# Fitting a minibinder to an acyl-CoA thioesterase

The starting design was a 91-residue minibinder that rested its third and fourth helices against an acyl-CoA thioesterase from unclassified Acidobacteriota. All structures and binding effects described here were predicted by computation, and none was measured.

Target sequence: MNPVTGEKPMKLPEKTVDVPISIRFRDLDALGHVNNATYFTYLEQARIGFRDHVVPEISGKSEFYSVVAENHLAYKKPIVFEDRIVVRCFLSHVREKSYRFNCIILNPETGEEKARGYSVMVGFNYKTGKVAPLNPAFMEPTRPYTVADE

Starting binder sequence: SMSLQEKVEKKLKKYFKKNKIKKEDSKETKKFEKLAFKDFYKKGVDEMEDIYDKFTAILQAFVESQRKAGVPKKKRKHLTNILIQALKQLV

Modelled complex:
């Protein structure tokens, strides 16, 4: 118990994945900062990296992938070209047809947080083009990376 | 007409002068140019089709050369921003 802040810390699962990001010249605005819209491409890289690390057997098999319905980010600090950053990833709010893919963009050496948020992921049947229940081939191996229900 | 390398070098020199880079910084800049353009050719940047990819490679080489030369982090960020501004003028 921590008496100082009074605020609940963000609930984390047993495991997380850090996906490294390579910053490009194309990512930078006129001030030399990563453009805010570009952060969502880092979230996409993070989803790919997470899947490849946690569930390598489905890598490249798009029929197992969910689709992004929503993205949410709070921007804390600008990212510059020299920054070393990762996206720290974990899952939460798992439902029959959706889950949240949570992201913290940070410098892994200093702990400095640049942004945090989540994507709402929705199960999808690529043959029918319709929303479908989440695929167990993805959801079962990712359980240790998922925030436990309270 | 000037090559991309020549255009980048010209813009970089102009931006260093505009930003009042000290004499000792010009030694570090000359050292950077030697190191960065050596790596430039080794990485096949000339064969890249996308100018933005070329500029990413140039920035990566610049940052690495300044780190290897022992340039302090605050100065590296300043010099890198000058290079970014120069490259923005070429697109």
């Amino acid at each position: 118990m921590n008496p100082v802040t009074g605020e609940k810390p963000m609930k984390l699962p047993e495991k997380t994945v850090d996906v490294p990001i390579s910053i490009r010249f194309r990512d930078l605005d006129a001030l030399g900062h990563v453009n805010n819209a570009t952060y969502f491409t880092y979230l996409e890289q993070a989803r790919i990296g997470f899947r490849d690390h946690v569930v390598p057997e489905i890598s490249g098999k798009s029929e197992f992938y969910s689709v992004v319905a929503e993205n949410h980010l709070a921007y804390k600090k600008p990212i510059v070209f020299e920054d070393r950053i990762v996206v720290r990833c974990f899952l939460s709010h798992v439902r029959e047809k959706s889950y949240r893919f949570n992201c913290i963009i940070l410098n892994p050496e200093t702990g400095e947080e640049k942004a945090r948020g989540y994507s709402v992921m929705v199960g999808f049947n690529y043959k029918t083009g319709k929303v479908a229940p989440l695929n167990p081939a993805f959801m079962e191996p990712t359980r240790p990376y998922t925030v436990a229900d309270e | 007409s000037m090559s991309l390398q020549e255009k980048v070098e010209k813009k970089l020199k102009k931006y260093f002068k505009k930003n009042k880079i000290k004499k000792e910084d010009s030694k570090e800049t000359k050292k950077f140019e030697k190191l960065a353009f050596k790596d430039f050719y080794k990485k096949g940047v000339d064969e890249m089709e996308d100018i933005y990819d070329k500029f990413t490679a140039i920035l990566q080489a610049f940052v690495e050369s300044q780190r290897k030369a022992g340039v302090p982090k605050k100065k590296r960020k300043h010099l890198t921003n000058i290079l970014i501004q120069a490259l923005k003028q070429l697109v």

The binder's Tyr52, Phe55, Leu59, Leu87 and Lys88 gathered around the target's Phe25, while its Leu59, Gln60 and Val63 lay against the target's Phe81. Binder Asp50 formed a salt bridge with target Arg26, and binder Thr80 hydrogen-bonded to target Glu82.

## The aromatic patch and its charged edges

Round 1 introduced L59Y+L87F, which ranked far lower than the starting design. Both binder leucines had packed against target Phe25, with Leu59 also reaching Phe81, but the variant could not be placed reliably on the target. The larger rings may have crowded the patch, although neither mutation was tested alone.

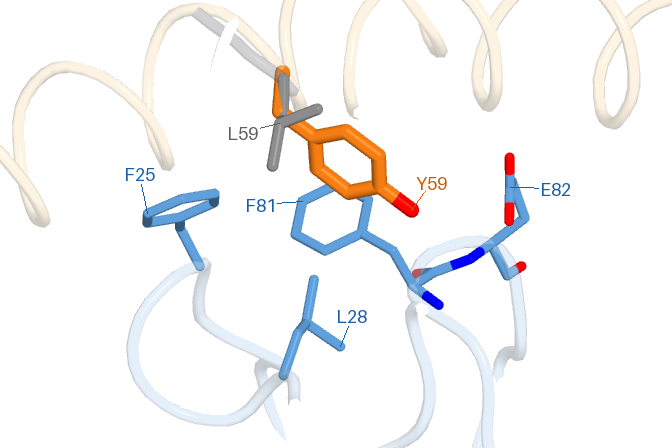
L59Y laid onto the earlier design's pose near target Phe25, Leu28, Phe81 and Glu82, with the old side chain gray, the new one orange and target residues blue. Only one of the repeated predictions is pictured each time, with dashes for its possible hydrogen bonds; the text goes by what most predictions agree on, which may be fewer bonds.

In round 2, K73Q ranked higher and became the working design. Binder Lys73, on helix 4, had made no lasting target contact, and the glutamine only grazed target Glu82. That glutamate lost its contacts with binder Thr80 and gained a salt bridge with binder Arg76, while binder Arg67 drew near the like-charged target Arg84. The benefit may have been indirect, arising from the new Arg76 pairing.

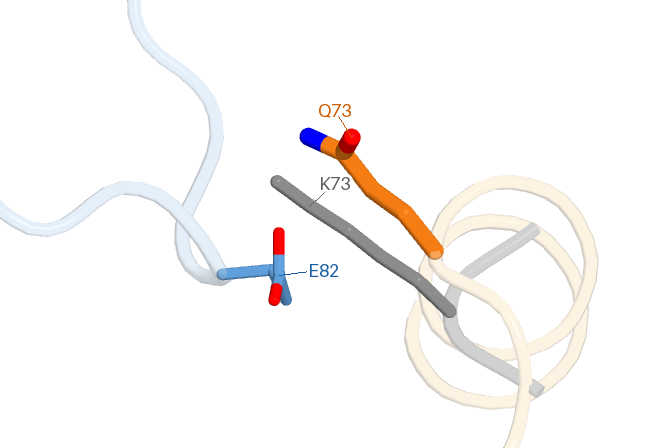
K73Q beside target Glu82.

Round 3 tried D50R, and the design ranked far lower. Binder Asp50 had reached from a loop to pair with target Arg26; with arginine there, no dependable pose emerged. Turning an attraction into a repulsion between positive charges was the likely cause.

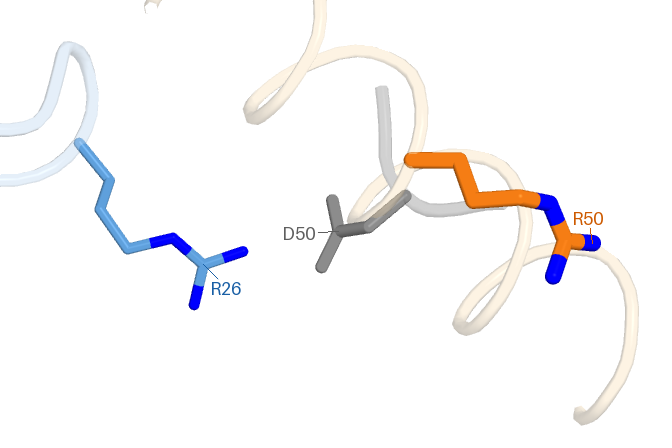
D50R beside target Arg26.

With L87I, round 4 ranked far higher and supplied the next working design. Isoleucine packed against target Phe25, as leucine had. Nearby, binder Val91 gained contact with Phe25 and binder Ile84 with target Phe81, although binder Lys77 approached the like-charged target Lys114. The differently shaped side chain may have let helix 4 settle more fully onto the two rings.

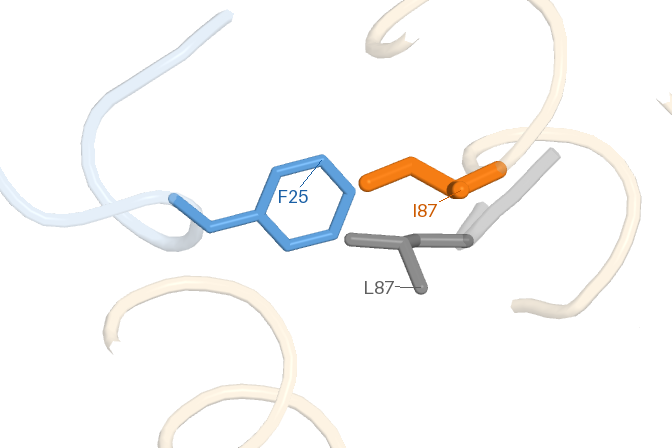
L87I beside target Phe25.

Round 5 combined L59V+K77V and ranked far lower. On the binder, Val59 kept contact with target Phe81 but no longer reached Phe25. Binder Lys77 had packed against target Val80 and Glu82 and formed a salt bridge with Asp83, whereas valine retained only the Val80 contact. Binder Arg67 also lost a salt bridge to Glu82. Poorer packing, lost charge pairing or both could have been responsible.

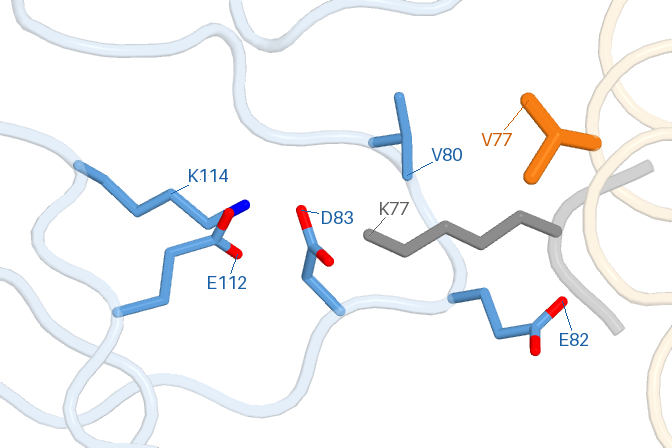
K77V among target Val80, Glu82, Asp83, Glu112 and Lys114.

## Helix 3 and the surrounding positions

Q60E, in round 6, also ranked far lower. Binder Gln60 had rested on target Phe81, and the glutamate variant had no trustworthy placement. Since the two side chains are similar in size, charge was the likely difficulty: a carboxylate is costly to shield from water, and target Glu82 and Asp83 made the neighborhood acidic.

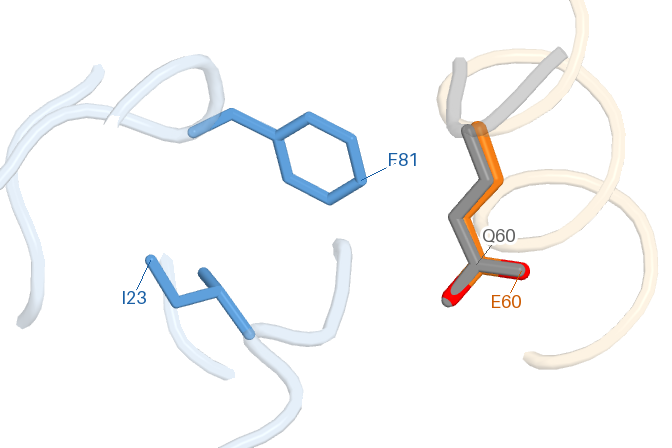
Q60E near target Ile23 and Phe81.

Round 7 paired F55L+R67I, which ranked far below the working design. Leucine at binder position 55 still touched target Phe25, though without an aromatic ring. Binder Arg67 had formed a salt bridge with target Glu82 and lain against Arg84, while isoleucine made no steady contact. Either mutation could have contributed.

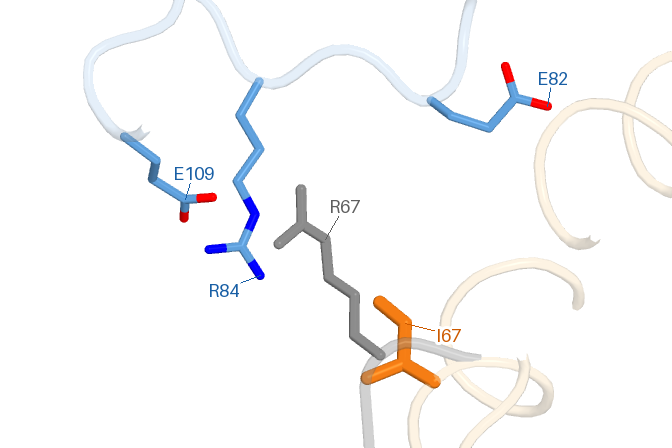
R67I near target Glu82, Arg84 and Glu109.

The design ranked far lower with K10I in round 8. This binder position lay on helix 1, and neither side chain held any contact with the target. Elsewhere, binder Val91 left target Phe25 and binder Arg67 gained a hydrogen bond to the backbone of target Glu82. These shifts did not clearly explain so large a drop.

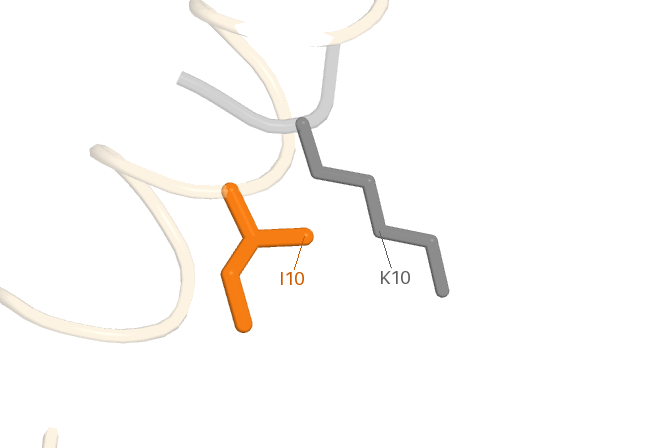
K10I, with no target residue close enough to be drawn.

In round 9, T80N+V91G ranked lower. Binder Thr80 had only brushed target Phe81 and Glu82, and asparagine added a hydrogen bond to Glu82. However, glycine gave up binder Val91's packing on target Phe25. Binder Arg67 traded its Glu82 salt bridge for a backbone hydrogen bond, and binder Lys77 stopped packing on target Val80 and Glu82. The new hydrogen bonds apparently did not offset these losses.

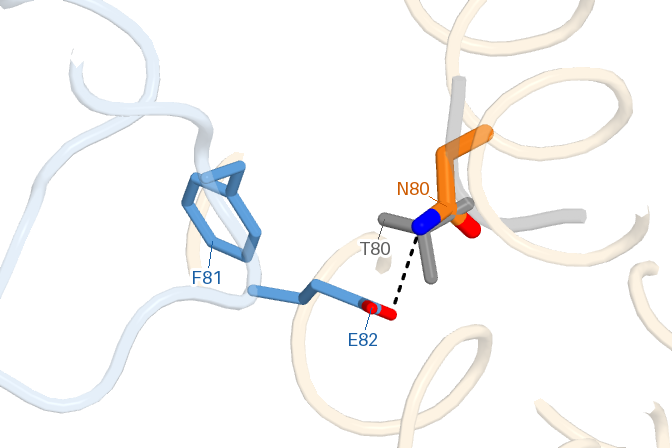
T80N beside target Phe81 and Glu82.

Round 10 tested R67Y alone, and it ranked far lower. Like isoleucine before it, tyrosine found no steady partner, forfeiting the salt bridge to target Glu82; binder Val91 also slipped off target Phe25. Together, the two replacements suggested that the arginine's reach and charge were worth its closeness to target Arg84.

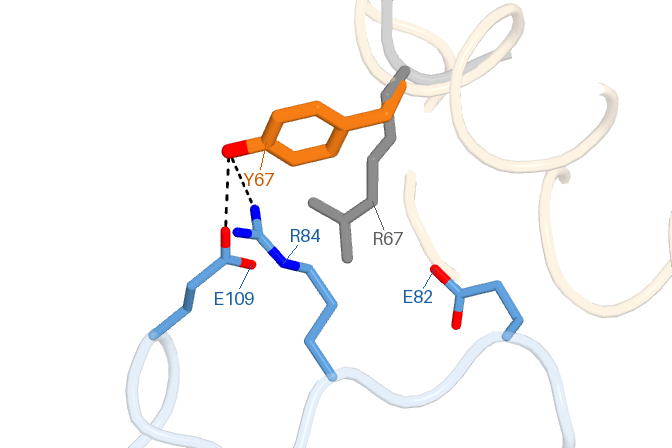
R67Y near target Glu82, Arg84 and Glu109.

## Facing the target's Phe25 and Phe81

L59K+Q60H ranked far lower in round 11. The original binder residues had both contacted target Phe81, and Leu59 had touched Phe25 too, but the pose became uncertain once they were replaced. Burying lysine's charge against these rings was a plausible problem, though its effect could not be separated from the histidine's.

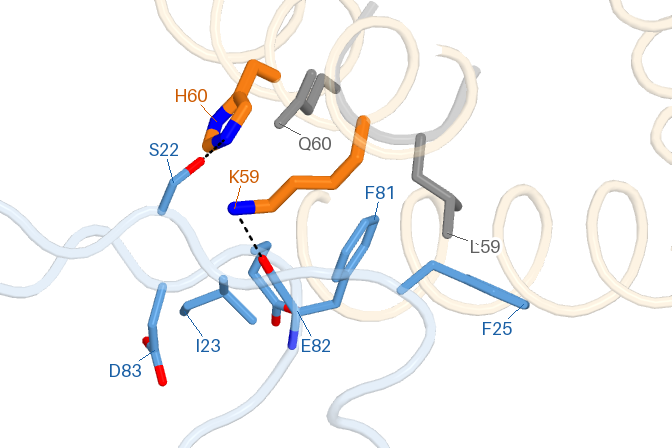
L59K+Q60H among target Ser22, Ile23, Phe25, Phe81, Glu82 and Asp83.

Round 12 made the single mutation L59I, which ranked far lower as well. Isoleucine touched target Phe25 and Phe81 just as leucine had, so the contacts did not account for the result. Branching close to the binder backbone, a feature shared with the earlier valine, may have fitted poorly here.

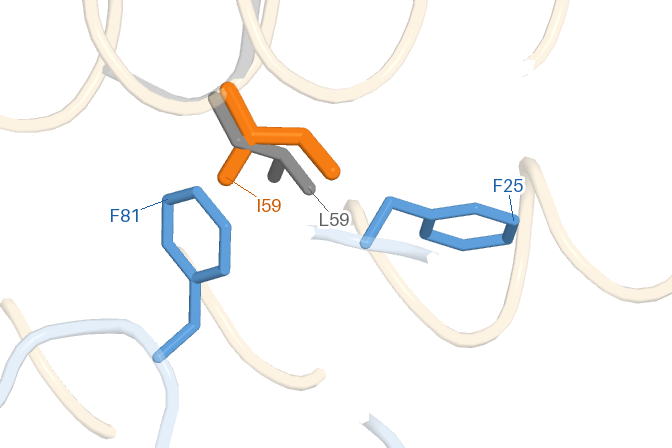
L59I beside target Phe25 and Phe81.

In round 13, L59G+I87M ranked higher and took over as the working design. On the binder, Gly59 scarcely reached target Phe81, while Met87 preserved the packing on Phe25. Binder Val63 left Phe81, but binder Ile84 gained contact with Phe25, Thr80 packed on target Glu82, and Lys77 formed a salt bridge with target Glu112. Space opened by glycine may have suited the longer, flexible methionine, but neither could be credited separately.

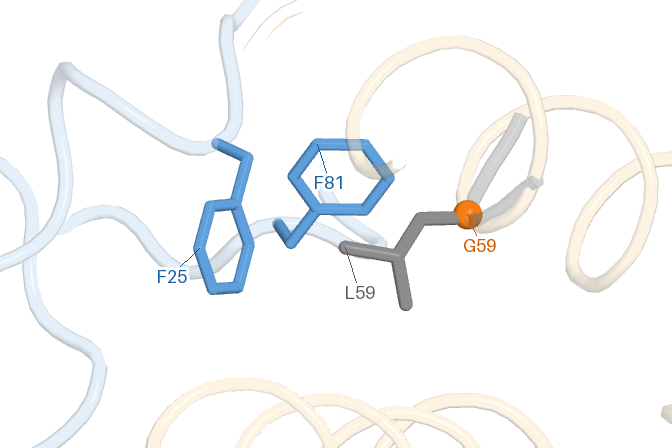
L59G beside target Phe25 and Phe81.

## The basic side chains of helix 4

Round 14 brought K88R, which ranked lower. Like the binder's lysine, arginine packed on target Phe25 and Ala30 and hydrogen-bonded to the backbone of Leu28 and Asp29. Farther away, binder Gln73 gained a hydrogen bond to target Glu82, but binder Lys77 lost its salt bridges to target Asp83 and Glu112. The bulkier tip may have nudged the helix enough to disturb those pairs.

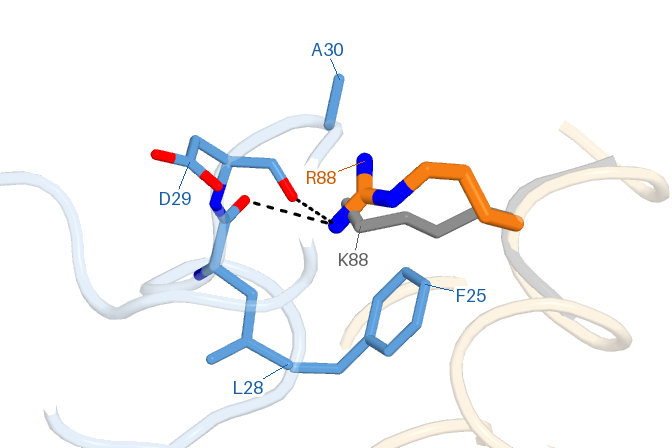
K88R among target Phe25, Leu28, Asp29 and Ala30.

With R76N in round 15, the design ranked far lower. The short, neutral asparagine still touched target Glu82 but could not replace binder Arg76's salt bridge. Binder Arg67 and Lys77 also lost their pairings with target Glu109 and Glu112, respectively, suggesting that Arg76 had helped to position a wider network of charges.

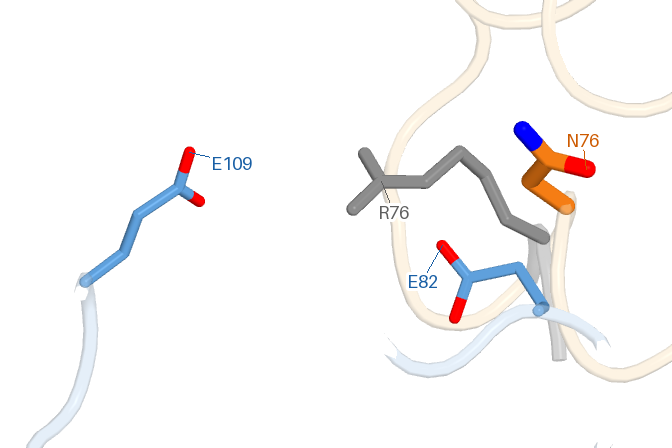
R76N near target Glu82 and Glu109.

## What the target wants from a binder

The best design overall came from round 13 and carried L59G+K73Q+L87M relative to the start. It ranked far higher than the starting design, and its interface was predicted with confidence.

Final binder sequence: SMSLQEKVEKKLKKYFKKNKIKKEDSKETKKFEKLAFKDFYKKGVDEMEDIYDKFTAIGQAFVESQRKAGVPQKKRKHLTNILIQAMKQLV

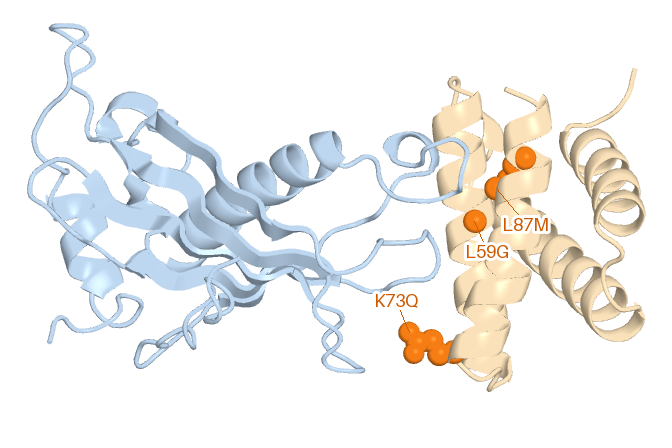
The final complex, with the target pale blue, the binder pale orange and side chains that differ from the start shown as orange spheres.

The predictions favored a largely hydrophobic cover for target Phe25, supplied by binder Tyr52, Phe55, Ile84, Met87 and Val91, with neutral Gln60 against target Phe81. At binder position 87, isoleucine outranked leucine, and methionine did well alongside Gly59. Leucine outranked isoleucine at position 59, so hydrophobicity alone was a poor guide.

Around this core, they favored complementary charge: binder Asp50 opposite target Arg26, and long, positive side chains at binder positions 67, 76 and 77 facing target Glu82, Asp83, Glu109 and Glu112. Glutamine was preferred to lysine at binder position 73, and lysine to arginine at 88, where it bonded to the target's loop backbone.

The predictions argued against a positive charge facing target Arg26, an acid beside Phe81, enlarging binder positions 59 and 87 to aromatics together, and stripping charge from the partners of target Glu82. They also disfavored isoleucine at binder position 10, well outside the interface.